The target is a nuclear transport factor 2 family protein from Alphaproteobacteria.

Target sequence: MMTLPPAVQNYIEAFNVGDFGQLFAQFTPDAIIHGVLGTFSLEEVAAVWRELHEGMALHLDPRACVVDGNSVAVRFVETGCFRGHFRGLAEHAPTHRTYRINAIEWFQLSDGMIRERWGGRDSASIYAQVLDDR

Starting minibinder: MSEEEVRRKARRNVEFLRRMREEGFVPDEIFDAAARMAIRNIRSGGGRDASDEAVQRLLEEVKREQ

The predicted pose of the binder on its target:
């Protein structure tokens, strides 16, 4: 059974249900978010995360983790469905096709809150799965 | 972490949540719950009393300042 620090566990649960109030509460105010679309402040990434939740139905299923003090790495099965707007697919109309990939997120904690987060996900695989490209 | 540092971080976190509420990310009805969670995390992470009473007291102080 996987045991995650509370902030990381709460991040996953809040993201999956779209509760951005609880989601933001897990981060330090000056947190830095690194993802495939760039590096953002928490305020800047909010719109990206809303698009991923609403437009891509992104769901994070944690399968494994490594915890070493304030450093946490989580391996996810990530699923979703291209059902609305997401800036990474702005050139395409939603296809309503699903995807499934492995993703890694690294969290650096400070005083029990997330200070820095790195996300790694294979956008090429996601786009191949959700677009009608044979 | 000192009480002053805890208070400073709480002000920043609550201000951030207020901005996100104005932008439509945080519904009015859940704002206090989110703010209390942030304050609880800050107090607990800073080694301070994170009881419901301590959290609510700091939230009210911060709201008066903003």

Nothing here has been measured: all structures and effects on binding are computed predictions.

## Mutant 1: p.Val26Ala

The binder's loop residue Val26 rests against target Gly21 and Phe24. What happens with alanine?

Prediction: The mutation is deleterious. No reliable binding pose emerges, perhaps because alanine is too small to cover this hydrophobic patch.

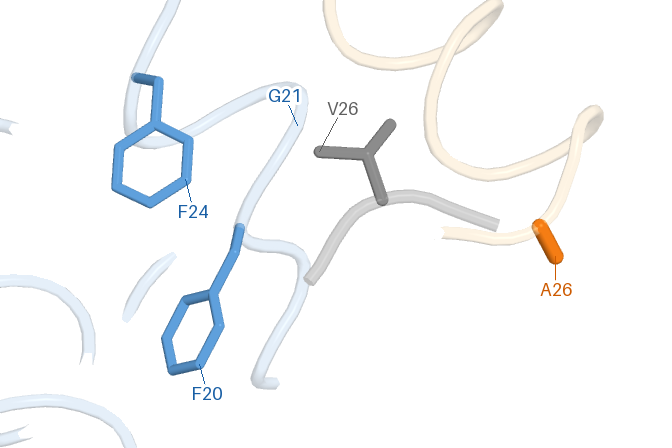
p.Val26Ala overlaid on the earlier pose near Phe20, Gly21 and Phe24, with the old side chain gray, the new orange and target residues blue. Only one of the repeated predictions is pictured each time, with dashes for its possible hydrogen bonds; the text goes by what most predictions agree on, which may be fewer bonds.

## Mutant 2: p.Asn41Ile

Asn41, in binder helix 2, hydrogen-bonds to target Gln26 and the Ala25 backbone, and touches Met113. How does isoleucine fare?

Prediction: A weaker binder is expected. Its placement is uncertain, plausibly because isoleucine's side chain cannot form hydrogen bonds.

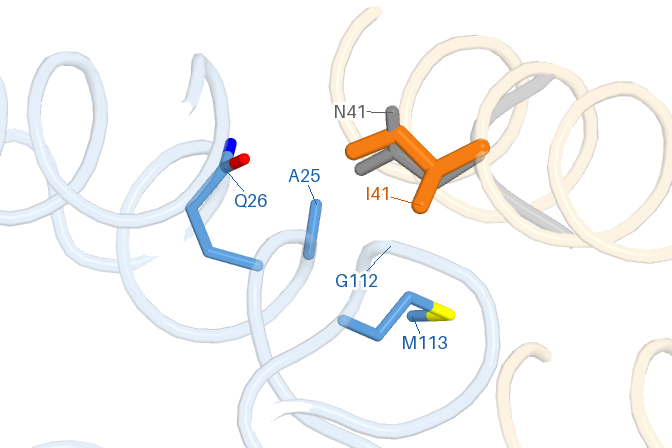
p.Asn41Ile overlaid on the earlier pose near target Ala25, Gln26 and Met113.

## Mutant 3: p.Met37Leu

Met37, in binder helix 2, lies against target Gln22 and Ala25. What does leucine do here?

Prediction: The swap is harmful. No dependable pose results; branched leucine may fit less well than slender, flexible methionine.

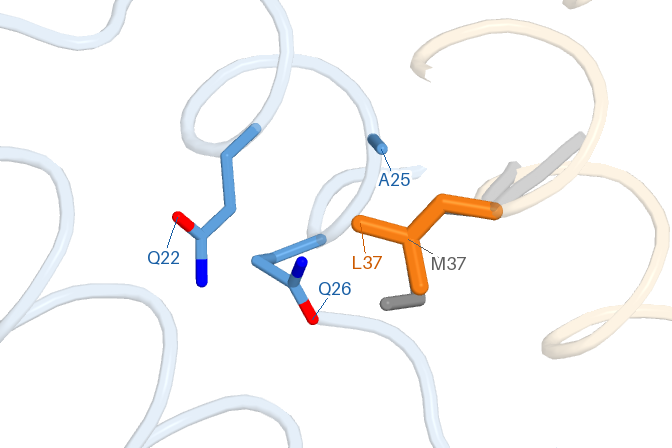
p.Met37Leu beside target Gln22, Ala25 and Gln26.

## Mutant 4: p.Met20Trp

Met20, in binder helix 1, contacts target Phe24 and Glu43. What follows from introducing tryptophan?

Prediction: This is a poorer predicted binder. It docks without confidence, suggesting that the rigid rings are too bulky here.

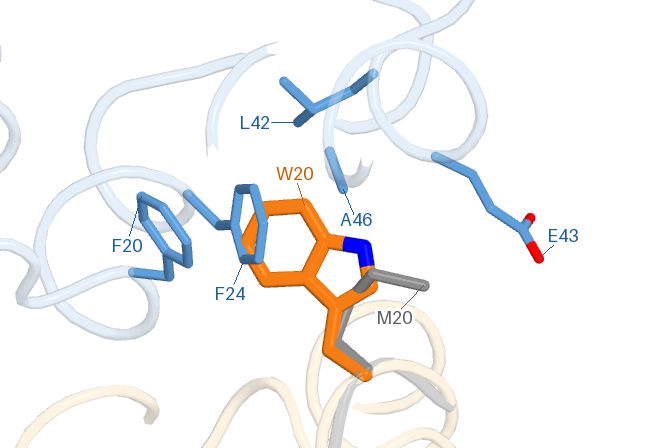
p.Met20Trp overlaid on the earlier pose near target Phe24, Leu42 and Glu43.

## Mutant 5: p.Met1Tyr

The binder's N-terminal Met1 touches target Asp111. How does tyrosine compare?

Prediction: Tyrosine is deleterious. The pose becomes uncertain, which this one terminal contact does little to explain.

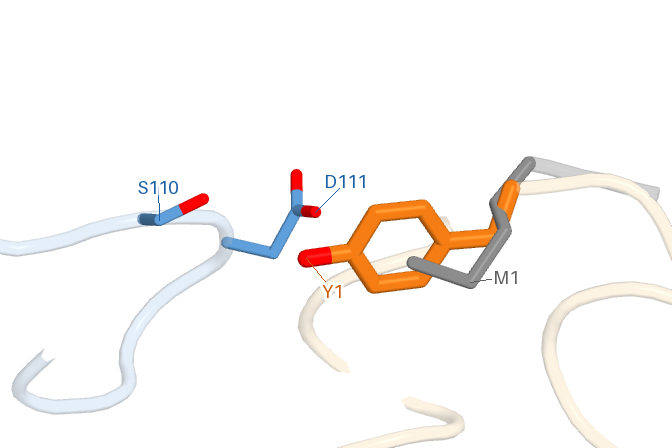
p.Met1Tyr overlaid on the earlier pose near target Ser110 and Asp111.

## Mutant 6: p.Glu23Lys

Glu23, in binder helix 1, sits near target Glu43, also negative. What does reversing its charge do?

Prediction: The mutation is strongly beneficial, and this mutant becomes the running best. Lys23 lies against Glu43 and forms a salt bridge with it, probably turning repulsion into attraction.

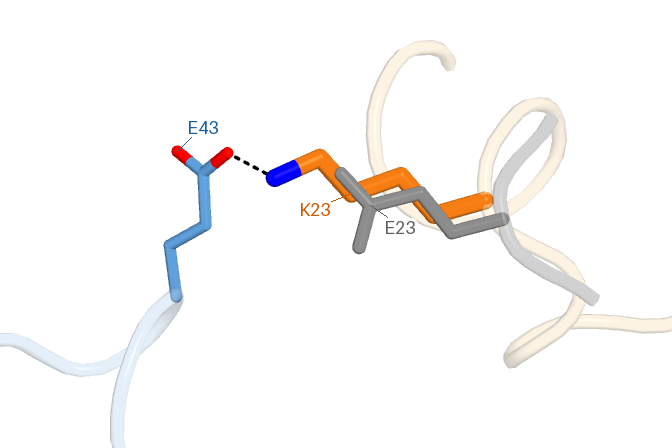
p.Glu23Lys beside target Glu43.

## Mutant 7: p.Asn41Gly

Binder Asn41 still hydrogen-bonds to target Ala25 and Gln26 and touches Met113. What if glycine replaces it?

Prediction: Expect a much weaker binder than the running best, with no trustworthy pose. Like isoleucine, glycine lacks the amide that seems to matter here, and it may also loosen the helix.

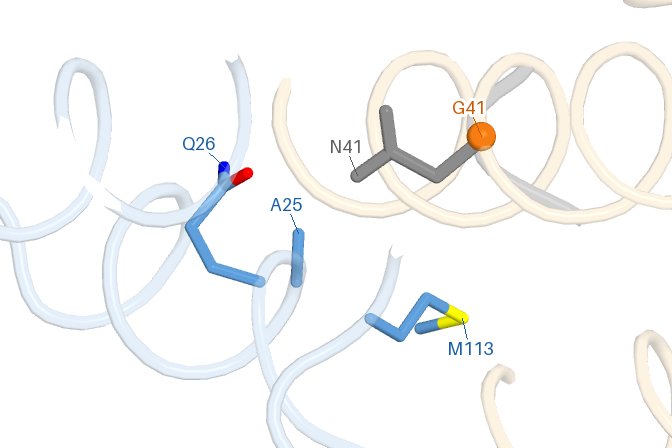
p.Asn41Gly overlaid on the earlier pose near target Ala25, Gln26 and Met113.

## Mutant 8: p.Ala33Ser

Ala33, in binder helix 2, only grazes target Gln22. What does adding a hydroxyl do?

Prediction: Serine is helpful and joins Lys23 in the running best. Ser33 hydrogen-bonds to Gln22 through both backbone and side chain, likely securing a previously marginal contact.

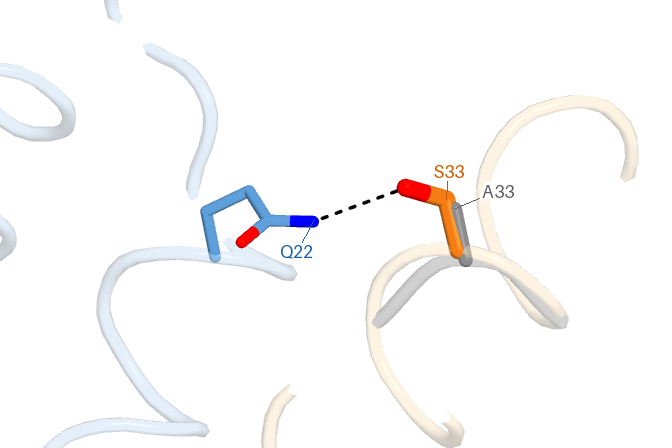
p.Ala33Ser beside target Gln22.

## Mutant 9: p.Val26Lys

Binder Val26 covers target Gly21 and Phe24. How does lysine fare there?

Prediction: The change is very harmful. No convincing pose is found; a long, charged side chain presumably suits this nonpolar patch poorly.

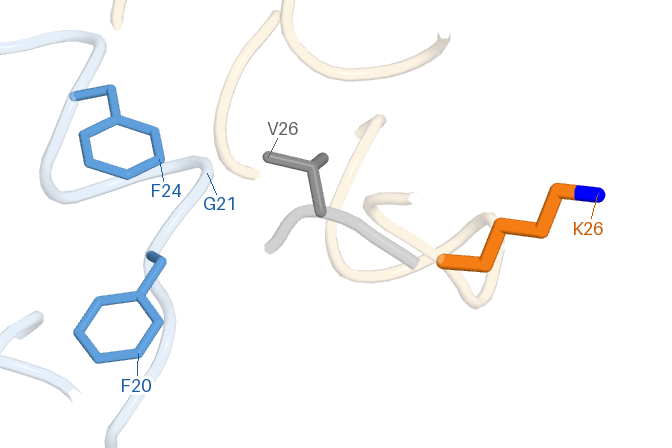
p.Val26Lys overlaid on the earlier pose near target Phe20, Gly21 and Phe24.

## Mutant 10: p.Arg12Glu

Arg12, in binder helix 1, leans on target Pro29. What is the effect of glutamate?

Prediction: The result is a far poorer predicted binder. Glu12 scarcely reaches Pro29, and its negative charge may be unwelcome near target Asp30.

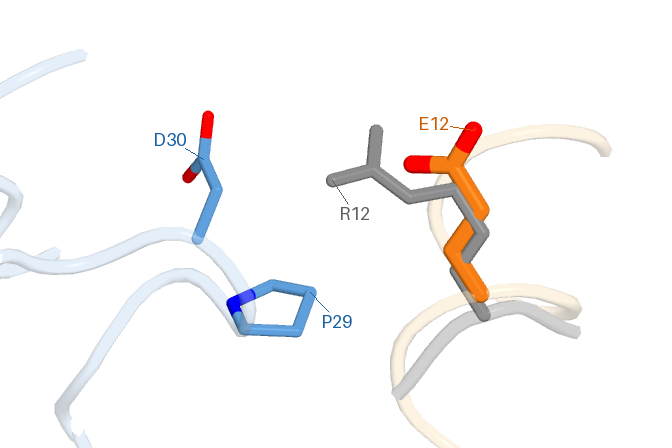
p.Arg12Glu beside target Pro29 and Asp30.

## Mutant 11: p.Gln66Arg

The binder's C-terminal Gln66 has no lasting contact with the target. What happens with arginine?

Prediction: The mutation is strongly deleterious. The pose is no longer reliable, for reasons the contacts do not reveal.

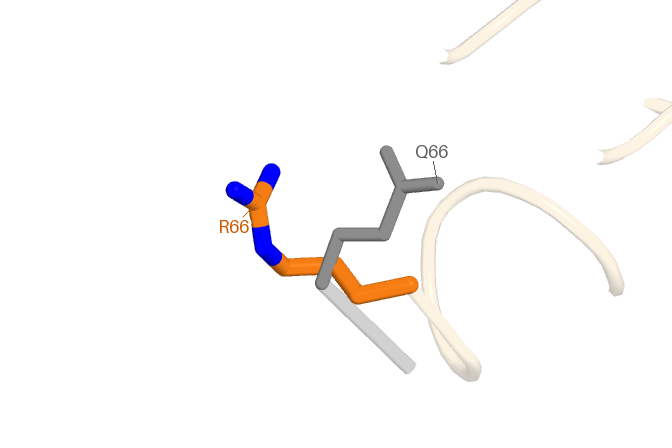
p.Gln66Arg, with no target residue close enough to draw.

## Mutant 12: p.Gln56Glu

Gln56, in binder helix 3, makes no consistent target contact. How does glutamate compare?

Prediction: This mutant is expected to be a weaker binder. Glu56 makes no consistent contact either, leaving the decline unexplained.

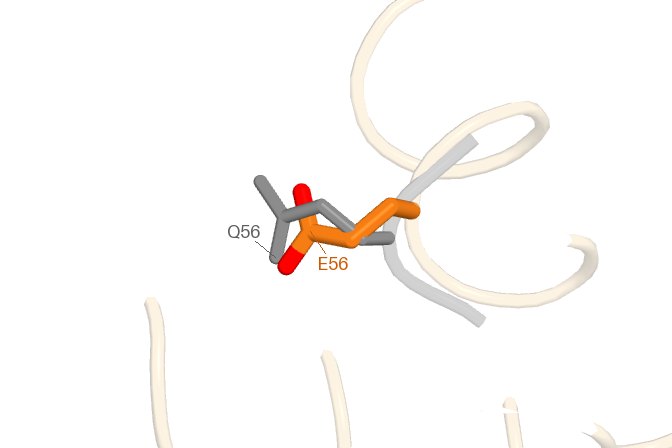
p.Gln56Glu, with no target residue close enough to draw.

## Mutant 13: p.Gly24Ala

The backbone of binder Gly24, in the loop after helix 1, hydrogen-bonds to target Arg50. What does an added methyl do?

Prediction: It is highly harmful. Docking becomes uncertain, possibly because the loop needs a backbone conformation that glycine adopts more easily.

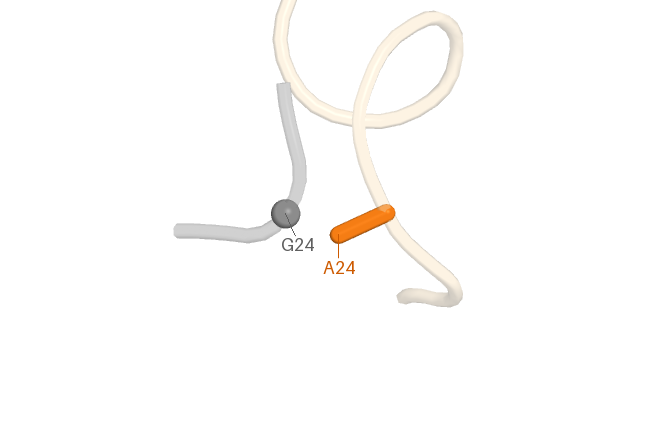
p.Gly24Ala overlaid on the earlier pose, with no target residue close enough to draw.

## Mutant 14: p.Asn13Phe

Asn13, in binder helix 1, sits against target Pro29. How does phenylalanine fare?

Prediction: It gives a much poorer predicted binder. Phe13 contacts target Phe24, Ala25 and Pro29, but binder Phe16 loses Pro29 and binder Leu17 loses Phe24. The ring appears to gain its contacts by displacing its neighbors.

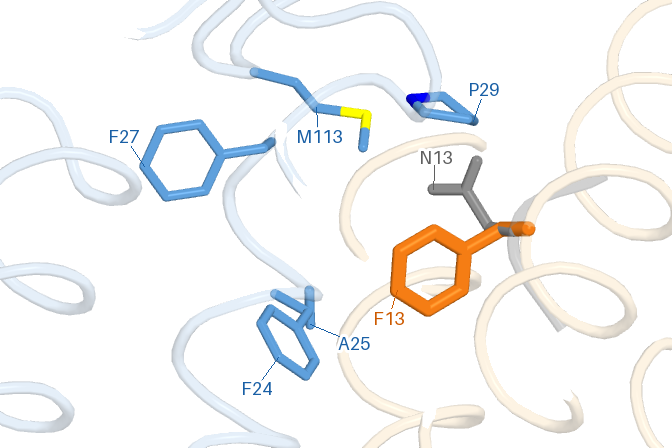
p.Asn13Phe among target Phe24, Ala25, Phe27, Pro29 and Met113.

## Mutant 15: p.Val26Thr

Binder Val26 meets target Gly21 and Phe24. What happens with threonine, similar in shape but polar?

Prediction: The effect is severely deleterious. The binder adopts another pose, in which Thr26 has no lasting target contact. Together with alanine and lysine, this suggests the site needs both valine's bulk and its nonpolar surface.

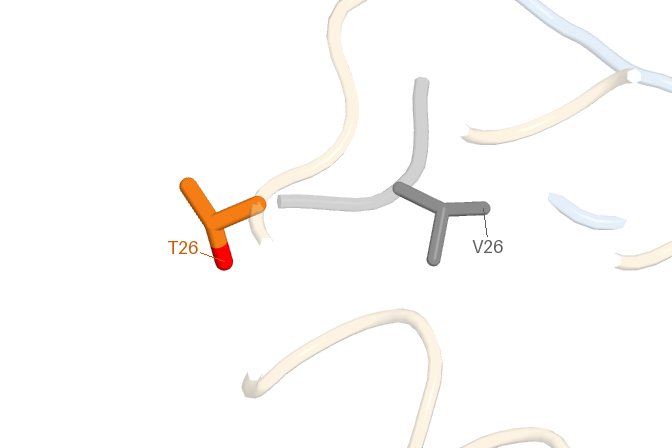
p.Val26Thr with the old binder overlaid on the new pose and no target residue close enough to draw.

## Mutant 16: p.Ile30Asn

Ile30, in binder helix 2, brushes target Asp19 and Gly21. What does asparagine do here?

Prediction: A much stronger binder is expected, and Asn30 joins Lys23 and Ser33 in the running best. Asn30 only skims Asp19, while binder Ile42 loses contact with target Met113. These contacts do not explain the gain, though a polar residue may suit this exposed edge.

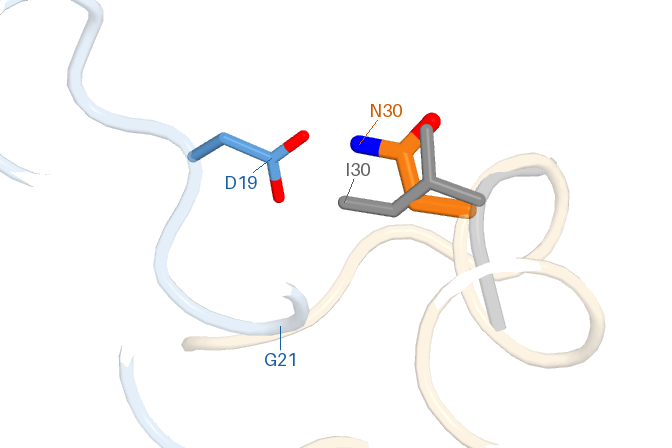
p.Ile30Asn beside target Asp19 and Gly21.

## Mutant 17: p.Phe25Lys

The binder's loop residue Phe25 nestles against target Phe24, Ala46, Ala47 and Arg50. How does lysine compare?

Prediction: Lysine is harmful. Lys25 makes only a backbone hydrogen bond to Arg50, while binder Gly24 loses its own, and binder Phe16 and Arg19 lose target Glu43. Binder Met1 and Ile42 regain target Asp111 and Met113, respectively, but this apparently cannot offset losing the ring's packing.

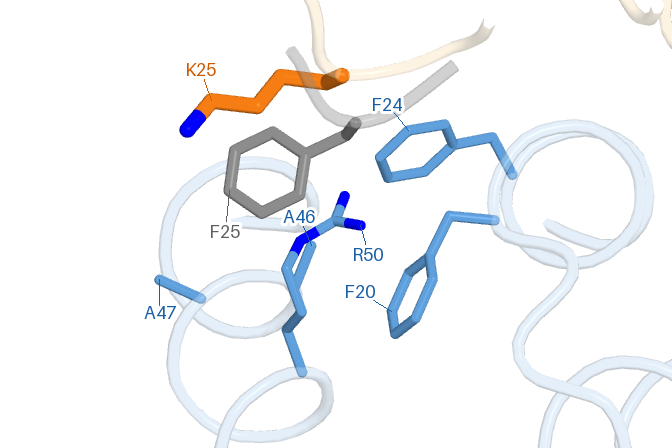
p.Phe25Lys among target Phe20, Phe24, Ala46, Ala47 and Arg50.

## The final design

Mutant 16 is the overall best, carrying p.Glu23Lys, p.Ile30Asn and p.Ala33Ser. It is a far better predicted binder than the starting design, with a confidently modelled interface.

Final sequence: MSEEEVRRKARRNVEFLRRMREKGFVPDENFDSAARMAIRNIRSGGGRDASDEAVQRLLEEVKREQ

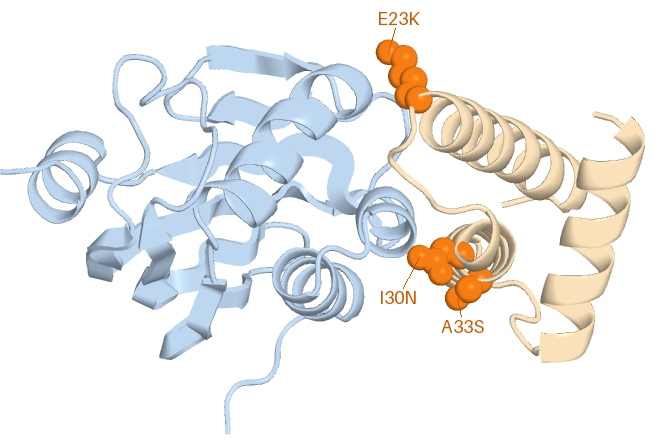
The final complex, with the target pale blue, the binder pale orange and the mutated side chains as orange spheres.

## What this target wants

The predictions favor close-fitting nonpolar side chains around target Phe24, supplied by binder Phe16, Leu17, Met20, Phe25 and Val26. Binder Ala34, Met37 and Ala38 extend this packing over target Gly21, Gln22 and Ala25. Of these positions, only 20, 25, 26 and 37 were varied, and each favors its original residue.

Around that core, the models favor complementary polar groups. Binder Lys23 and Arg19 pair with target Glu43, and binder Lys9 with target Asp111. Binder Ser33 hydrogen-bonds to target Gln22, and binder Asn41 to target Ala25 and Gln26. Binder Gly24 offers its backbone to target Arg50, and asparagine is preferred to isoleucine at binder position 30.

In the binder, the predictions argue against negative charge at 12 or 23, large rings at 13 or 20, lysine at 25, a smaller or polar residue at 26, and losing Gly24 or Asn41. Even the mutations at peripheral positions 1, 56 and 66 are predicted to be harmful, so having few target contacts does not make a position safe to change.